Side-chain replacements in a minibinder against a Bacteroidales transferase

The target was 3-deoxy-D-manno-octulosonic acid transferase from Bacteroidales.

Target sequence: MMKGHWVVYELLRQQVEKGEKYIWFHAASLGEFEQGRPLIEQIRAKYPSYKILLTFFSPSGYEVRKHYRGADIVCYLPFDKPRNVKKFLGIVNPCMAFFIKYEFWKNYLDELHKRRIPVYSVSSIFRRDQIFFKWYGGTYRGVLKDFDHLFVQNEASKRYLSKIGINRVTVVGDTRFDRVLQIREEAKDLPLVQKFKGENSFTFVAGSSWGPMKICSSNTLTTIRR

Starting minibinder sequence: MKELREKLRELMEALLEGDIKRLDEVMKELLKLAKKYPEFPYQIFRLFNLANEFRRDPKNEEVKQFVRDYIAYLEFEVKEEEEEKENQ

Here is the predicted structure of the unmutated complex.
């Protein structure tokens, strides 16, 4: 199980193509991967000149999806230690990163921030009983500030994050649900994408893609039943 | 750090047995140990969140397996740190 987390550097050195640009997606397990899969595939379709790196923490994700054709490289995430993080990022040097759902790895987030690599939380859910919202959780809240934007599943998550000063938050619906919705207006409105380019991995994705990155509008949701 | 590793083992036992009351009690002790062992506060805080996810749905085998994997990971990290300090 944990052996895969140690040998990943040999695999990465062999598979990372020099001069290519990588977009990094991380999922804890199979369930989280499936929530992020529509975004991965939309980015691949829109930006085919970019390579996709997909990492897993759990064997349940990696062993099932190690041959996933939507990613150019699939591997385990090296353990969250400063030396490991610097080595991983030195080999891959991703141009942006997406962490799916509950993946809040402090040393990765700190180093991505130091390197000015945009990083986004996608499909995340925040709950009142999480450590972030306890009086003694202050030090751990810092990992949330390293994200350039958080795309959360519901309004409650946005409200909880607002109470602790995290406001770069957008509510985005379930990916199965979002497949019914089209983002025609965002594609037409690419000048807004250009205006926010410095912060714009969200706008970059939203201006070009379908799925969880879209802000769910209630206008069409009331006519669609699960 | 023996104390921390022992509590992580106790947490694993409570998880495997589905003993929510014991899980909560051990997690409270782990939070106290986070102050004593400043090398691991973020890992312990993350574990608190994961334990809450398990408590919310103890029948979810995917969540249970993920919490098991994280406890094993953290035991390994504590053991490595303990060995490094012995080699001062």
């Amino acid at each position: 199980m944990m052996k895969g987390h140690w040998v990943v550097y040999e695999l990465l050195r062999q598979q990372v193509e020099k001069g290519e640009k990588y977009i990094w997606f991380h999922a804890a397990s199979l369930g989280e991967f499936e929530q992020g899969r529509p975004l991965i595939e939309q980015i691949r379709a829109k930006y085919p000149s970019y390579k996709i790196l997909l990492t897993f923490f759990s064997p349940s994700g990696y062993e099932v999806r190690k041959h996933y054709r939507g990613a150019d490289i699939v591997c385990y995430l090296p353990f969250d230690k400063p030396r490991n993080v610097k080595k991983f990022l030195g080999i891959v040097n991703p141009c942006m990163a997406f962490f799916i759902k509950y993946e809040f790895w402090k040393n990765y987030l700190d180093e991505l921030h130091k390197r000015r690599i945009p990083v986004y939380s996608v499909s995340s859910i925040f709950r009142r009983d999480q450590i972030f919202f306890k009086w003694y959780g202050g030090t751990y809240r810092g990992v949330l500030k390293d994200f350039d934007h958080l795309f959360v599943q519901n309004e409650a998550s946005k409200r909880y994050l607002s109470k602790i000063g995290i406001n770069r938050v957008t509510v985005v619906g379930d990916t199965r649900f979002d497949r019914v919705l089209q983002i025609r207006e965002e594609a037409k409105d690419l000048p807004l994408v250009q205006k926010f380019k410095g912060e714009n991995s969200f706008t970059f994705v939203a201006g070009s893609s379908w799925g969880p990155m879209k802000i769910c509008s209630s206008n069409t949701l009331t006519t669609i039943r699960r | 750090m023996k104390e921390l590793r022992e509590k992580l083992r106790e947490l694993m036992e409570a998880l495997l047995e589905g003993d929510i009351k014991r899980l909560d009690e051990v997690m409270k002790e782990l939070l106290k140990l986070a102050k004593k062992y400043p090398e691991f506060p973020y890992q312990i805080f993350r574990l608190f969140n994961l334990a809450n996810e398990f408590r919310r749905d103890p029948k979810n085998e995917e969540v249970k397996q993920f919490v098991r994997d994280y406890i094993a990971y953290l035991e390994f990290e504590v053991k490595e740190e303990e060995e490094e300090k012995e080699n001062q």

All structures and effects on binding were computed, and none was measured in an experiment.

Round 1 predicted that if Y to Q at position 73 was applied to the starting binder, binding would go up. Like the tyrosine, the glutamine lay against target F57 and F79, and it also reached M2. Binder Q43 gained contact with target F79 and a hydrogen bond to the D80 backbone, suggesting that the slimmer side chain let the binder settle differently. This design became the reference, the best so far and the basis for further replacements.

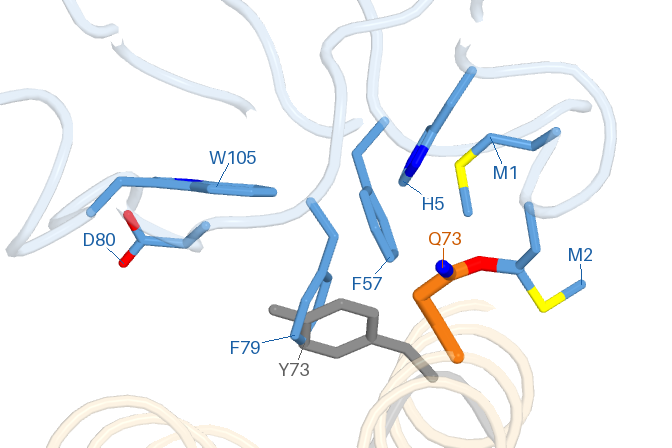
Y to Q at position 73, with the old side chain gray, the new one orange, and target residues including M2, F57 and F79 blue. In every panel, a dashed line is a polar contact in that particular model; the text counts only contacts that most of the models share.

Round 2 altered the binder by R to G at position 46 and R to W at position 56. Its predicted grip stayed about the same. The arginines' salt bridges to target E103 and D129 disappeared, but binder L50 now met target Y102 and F104, perhaps compensating with hydrophobic contact. The reference was unchanged.

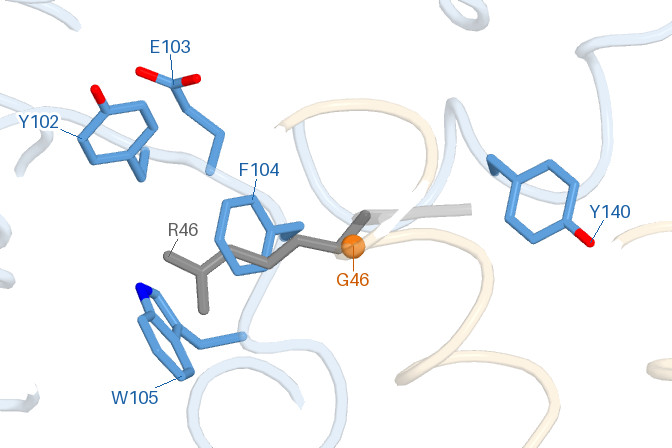
R to G at position 46, near target E103, F104 and W105.

On the prediction for round 3, Q to E at position 65 with F to V at position 66 would make binding stronger. Binder Q65 had lacked a steady partner, whereas the glutamate hydrogen-bonded to target S60. The smaller valine kept target A28 but gave up F57 and S58, while binder R46 and E53 gained hydrogen bonds to target Y102. Neither replacement could be credited alone, and both entered the reference.

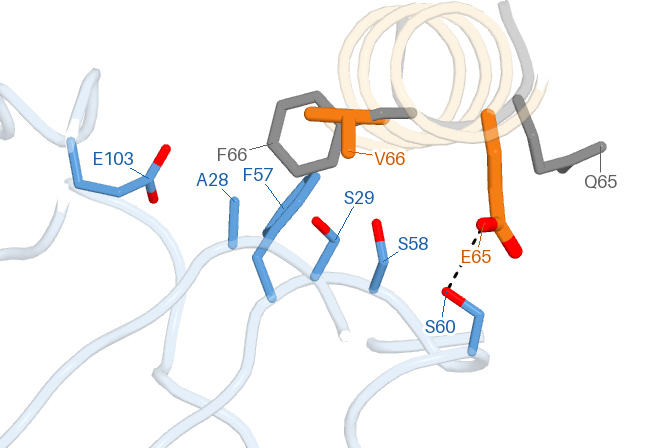
Q to E at position 65 and F to V at position 66, near target A28, F57 and S60.

In round 4, the variant with F to Y at position 45 and E to D at position 77 had lower predicted affinity than the reference. Either ring at 45 rested on target I131 and Y140. The aspartate still touched target F79 and K81 but lost the salt bridge to K81, plausibly because it was too short. The pair was dropped.

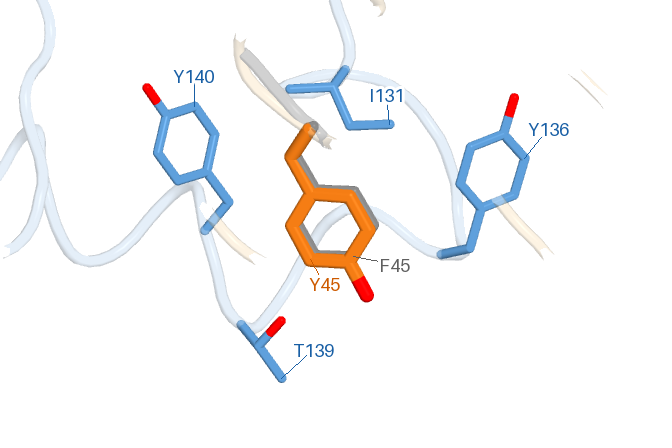
F to Y at position 45, near target I131 and Y140.

For round 5, F to Y at position 48 with R to Y at position 56, the computed binding outlook was neutral. Binder Y48 kept target I131 and traded contact with K134 for a hydrogen bond to Y136. Binder Y56 stayed against target R127 without the salt bridge to D129. Neither was retained.

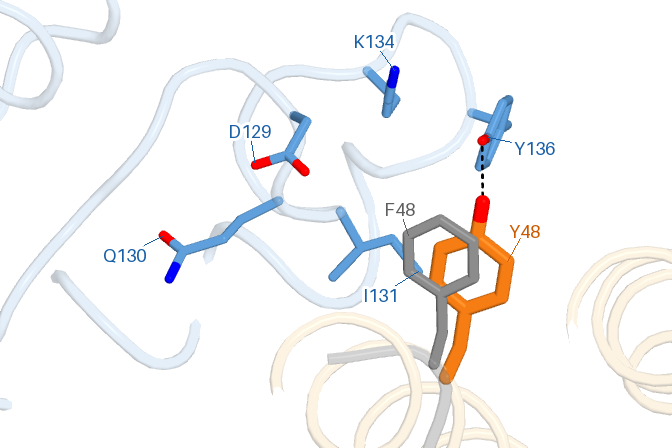
F to Y at position 48, near target I131, K134 and Y136.

Introduced in round 6, E to R at position 62 and E to D at position 77 severely compromised predicted affinity. Binder E62 had nestled against target S29 and G31, hydrogen-bonding to the G31 backbone, whereas arginine only grazed L30 and G31. The aspartate again lost the bridge to target K81. The drop exceeded that of round 4, suggesting that arginine, which cannot accept hydrogen bonds as a carboxylate does, added its own cost. Both were discarded.

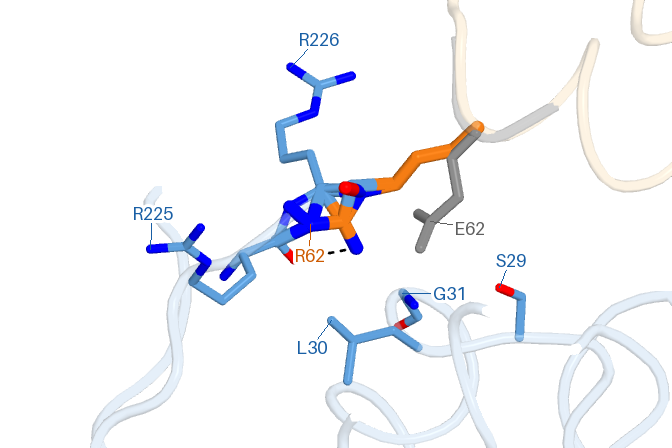
E to R at position 62, near target S29, L30 and G31.

Round 7 predicted that if Q to N at position 43 and E to M at position 77 were applied, binding would go down. The shorter asparagine lost both target F79 and the hydrogen bond to the D80 backbone. Methionine still touched target F79 and K81 but had no charge to pair with the lysine. Either loss could have explained the decline, and the reference stood.

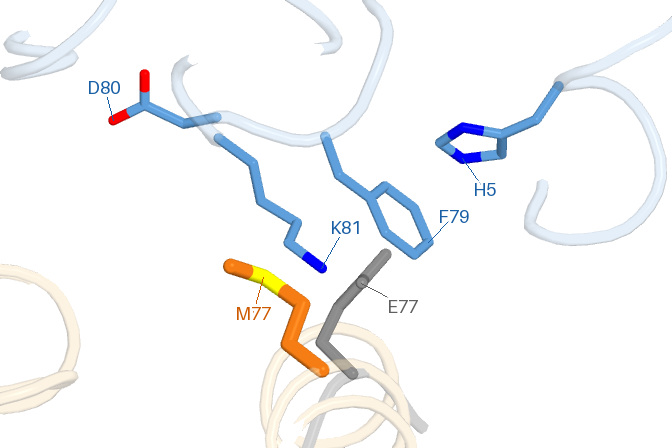
E to M at position 77, near target F79 and K81.

Round 8 altered the binder by R to Y at position 56 alone. Its modeled grip was kept much as it was. Arginine had paired with target D129 while sitting against the like-charged R127. Tyrosine kept the R127 contact and removed both attraction and repulsion, which may have cancelled. It was not adopted.

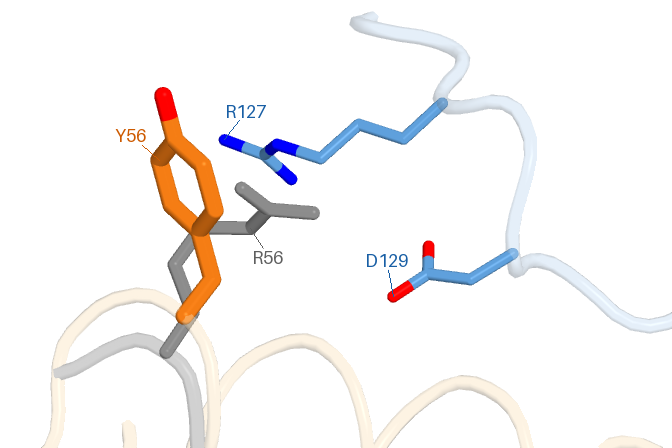
R to Y at position 56, near target R127 and D129.

On the prediction for round 9, F to L at both positions 45 and 48 would make binding little different. Leucine at 45 preserved the contacts with target I131 and Y140, so a ring seemed unnecessary there. Leucine at 48 no longer reached target I131 or K134, apparently at little cost. The reference kept both phenylalanines.

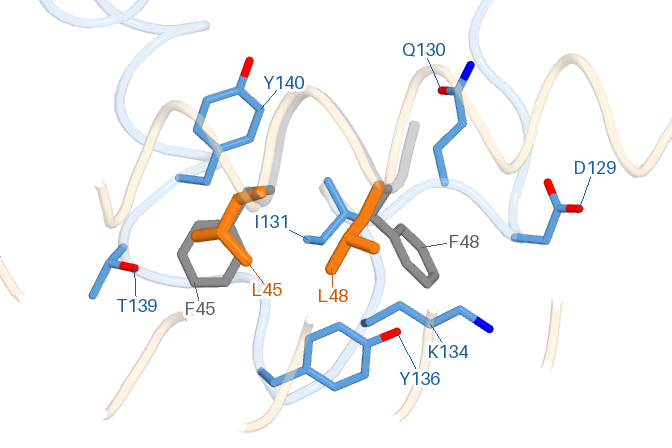
F to L at positions 45 and 48, near target I131, K134 and Y140.

In round 10, the variant with E to M at position 65 had about the same predicted affinity as the reference. Methionine leaned on target S60 in place of the hydrogen bond, suggesting that this bond was dispensable, although a new salt bridge from binder E84 to target R83 may have compensated. The glutamate stayed.

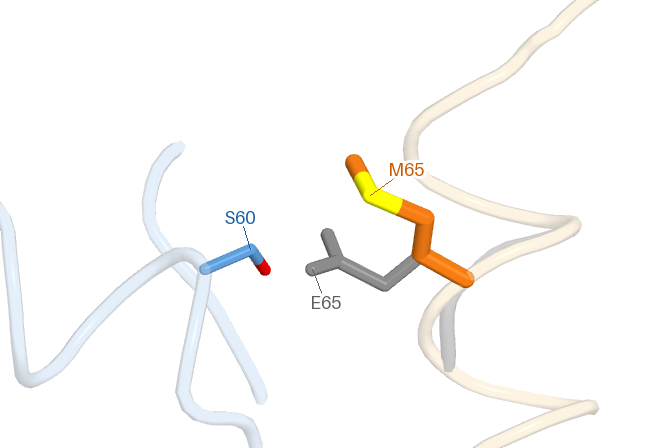
E to M at position 65, near target S60.

For round 11, E to P at position 53 with V to I at position 66, the computed binding outlook was negative. Isoleucine kept target A28 and added S29. Proline, however, lost the glutamate's hydrogen bond to target Y102 and its salt bridge to R127. Since proline also tends to disrupt helices, it was the likelier cause, though it was not tested alone. Both were set aside.

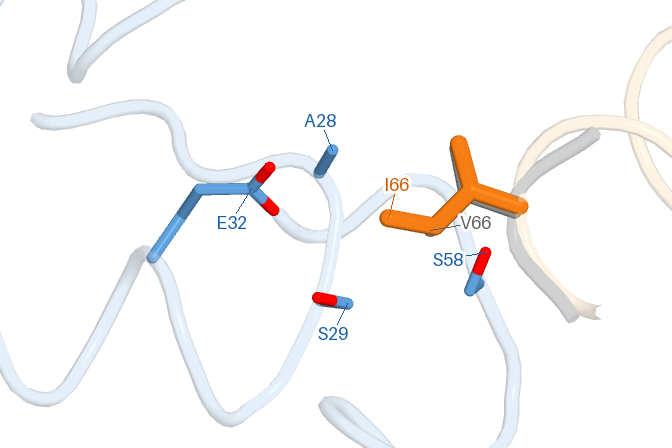
V to I at position 66, near target A28 and S29.

Introduced in round 12, F to Y at position 76 roughly conserved predicted affinity. The ring remained against target K3 and added a hydrogen bond to its backbone. Such a bond may merely have replaced one with water, and the reference kept its phenylalanine.

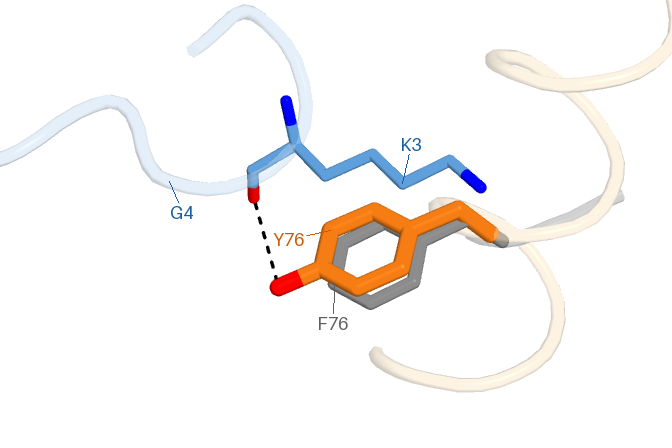
F to Y at position 76, near target K3 and G4.

Round 13 predicted that if Y to N at position 42 and R to H at position 46 were applied, binding would go up. Asparagine kept target K106, released T139 and Y140, and hydrogen-bonded to N107. Histidine gave up the salt bridge to target E103 and the bond to the Y102 backbone, but still touched E103 and W105 and added F104. A compact ring may have suited this aromatic patch, although the two contributions could not be separated. Both joined the reference.

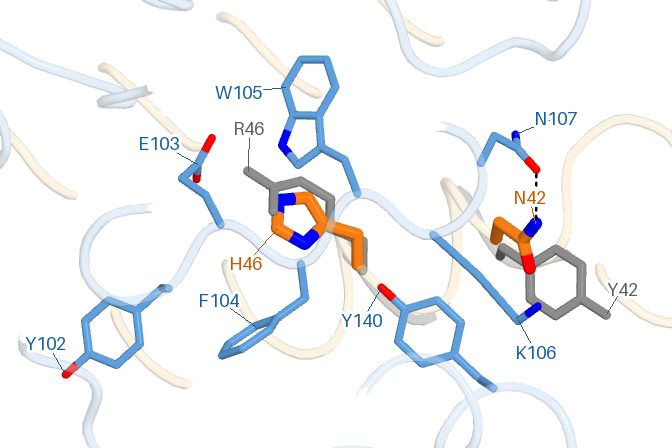
Y to N at position 42 and R to H at position 46, near target E103, F104, W105, K106 and N107.

Round 14 altered the binder by N to D at position 52 and F to I at position 76. Its predicted grip was essentially unchanged. Aspartate lost the hydrogen bond to the target D129 backbone and only brushed Q130, while isoleucine scarcely reached target K3. Binder N49 also let go of target Q130 and I131. New contacts with target F132 and W105 did not clearly explain why these losses were tolerated. The reference remained as it was.

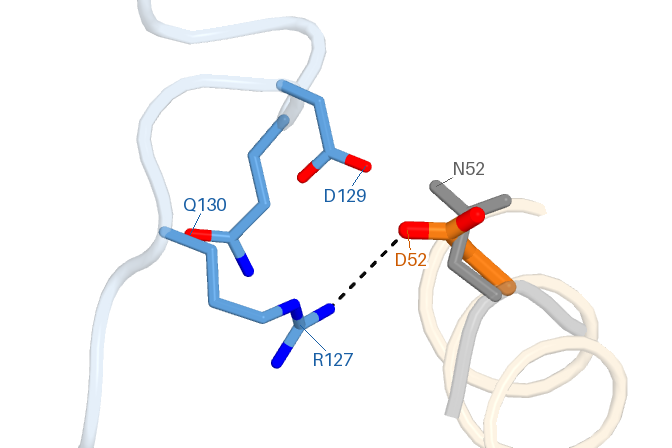
N to D at position 52, near target D129 and Q130.

On the prediction for round 15, E to D at position 53 with Y to R at position 70 would make binding much weaker. The shorter acid kept its bridge to target R127 but lost Y102. Arginine kept target F57, exchanged F79 for W105, and paired with E103. Meanwhile, binder N42 and Q43 lost their hydrogen bonds to the target. Placing a charge among aromatic rings may have unsettled the interface, but neither replacement was isolated, and neither was kept.

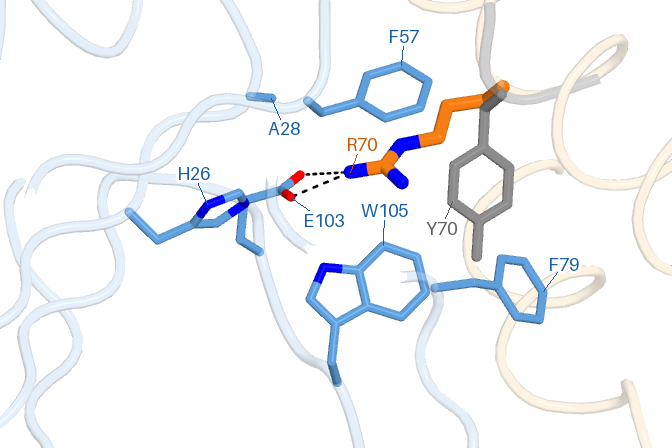
Y to R at position 70, near target F57, F79, E103 and W105.

The best design overall was the reference from round 13, carrying N42, H46, E65, V66 and Q73. It was predicted to bind far better than the start, with a confidently modeled interface.

Final sequence: MKELREKLRELMEALLEGDIKRLDEVMKELLKLAKKYPEFPNQIFHLFNLANEFRRDPKNEEVKEVVRDYIAQLEFEVKEEEEEKENQ

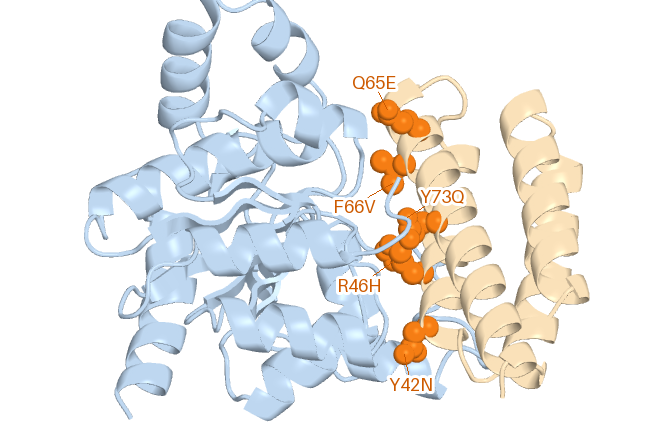
The final complex, with the target pale blue, the binder pale orange, and side chains that differ from the start as orange spheres.

The predictions favored an interface carried by the binder's third and fourth helices. On the third, they favored a small amide at 42 beside target N107 together with histidine at 46 against F104 and W105. They also favored glutamine at 43 reaching target D80, a hydrophobic residue at 45 on I131 and Y140, and glutamate at 53 spanning Y102 and R127.

On the fourth helix, they favored glutamates at 62 and 77 for target G31 and K81, valine at 66 on A28 alongside glutamate or methionine at 65, tyrosine at 70 on F57 and F79, and glutamine at 73 near M2 and F79. Binder positions 48, 52, 56 and 76 tolerated the replacements tried. The choices to avoid, all inferred from paired replacements, were arginine at 62 or 70, proline at 53, an uncharged residue at 77, and shortened side chains at 43, 53 or 77, where reach seemed to matter as well as chemistry.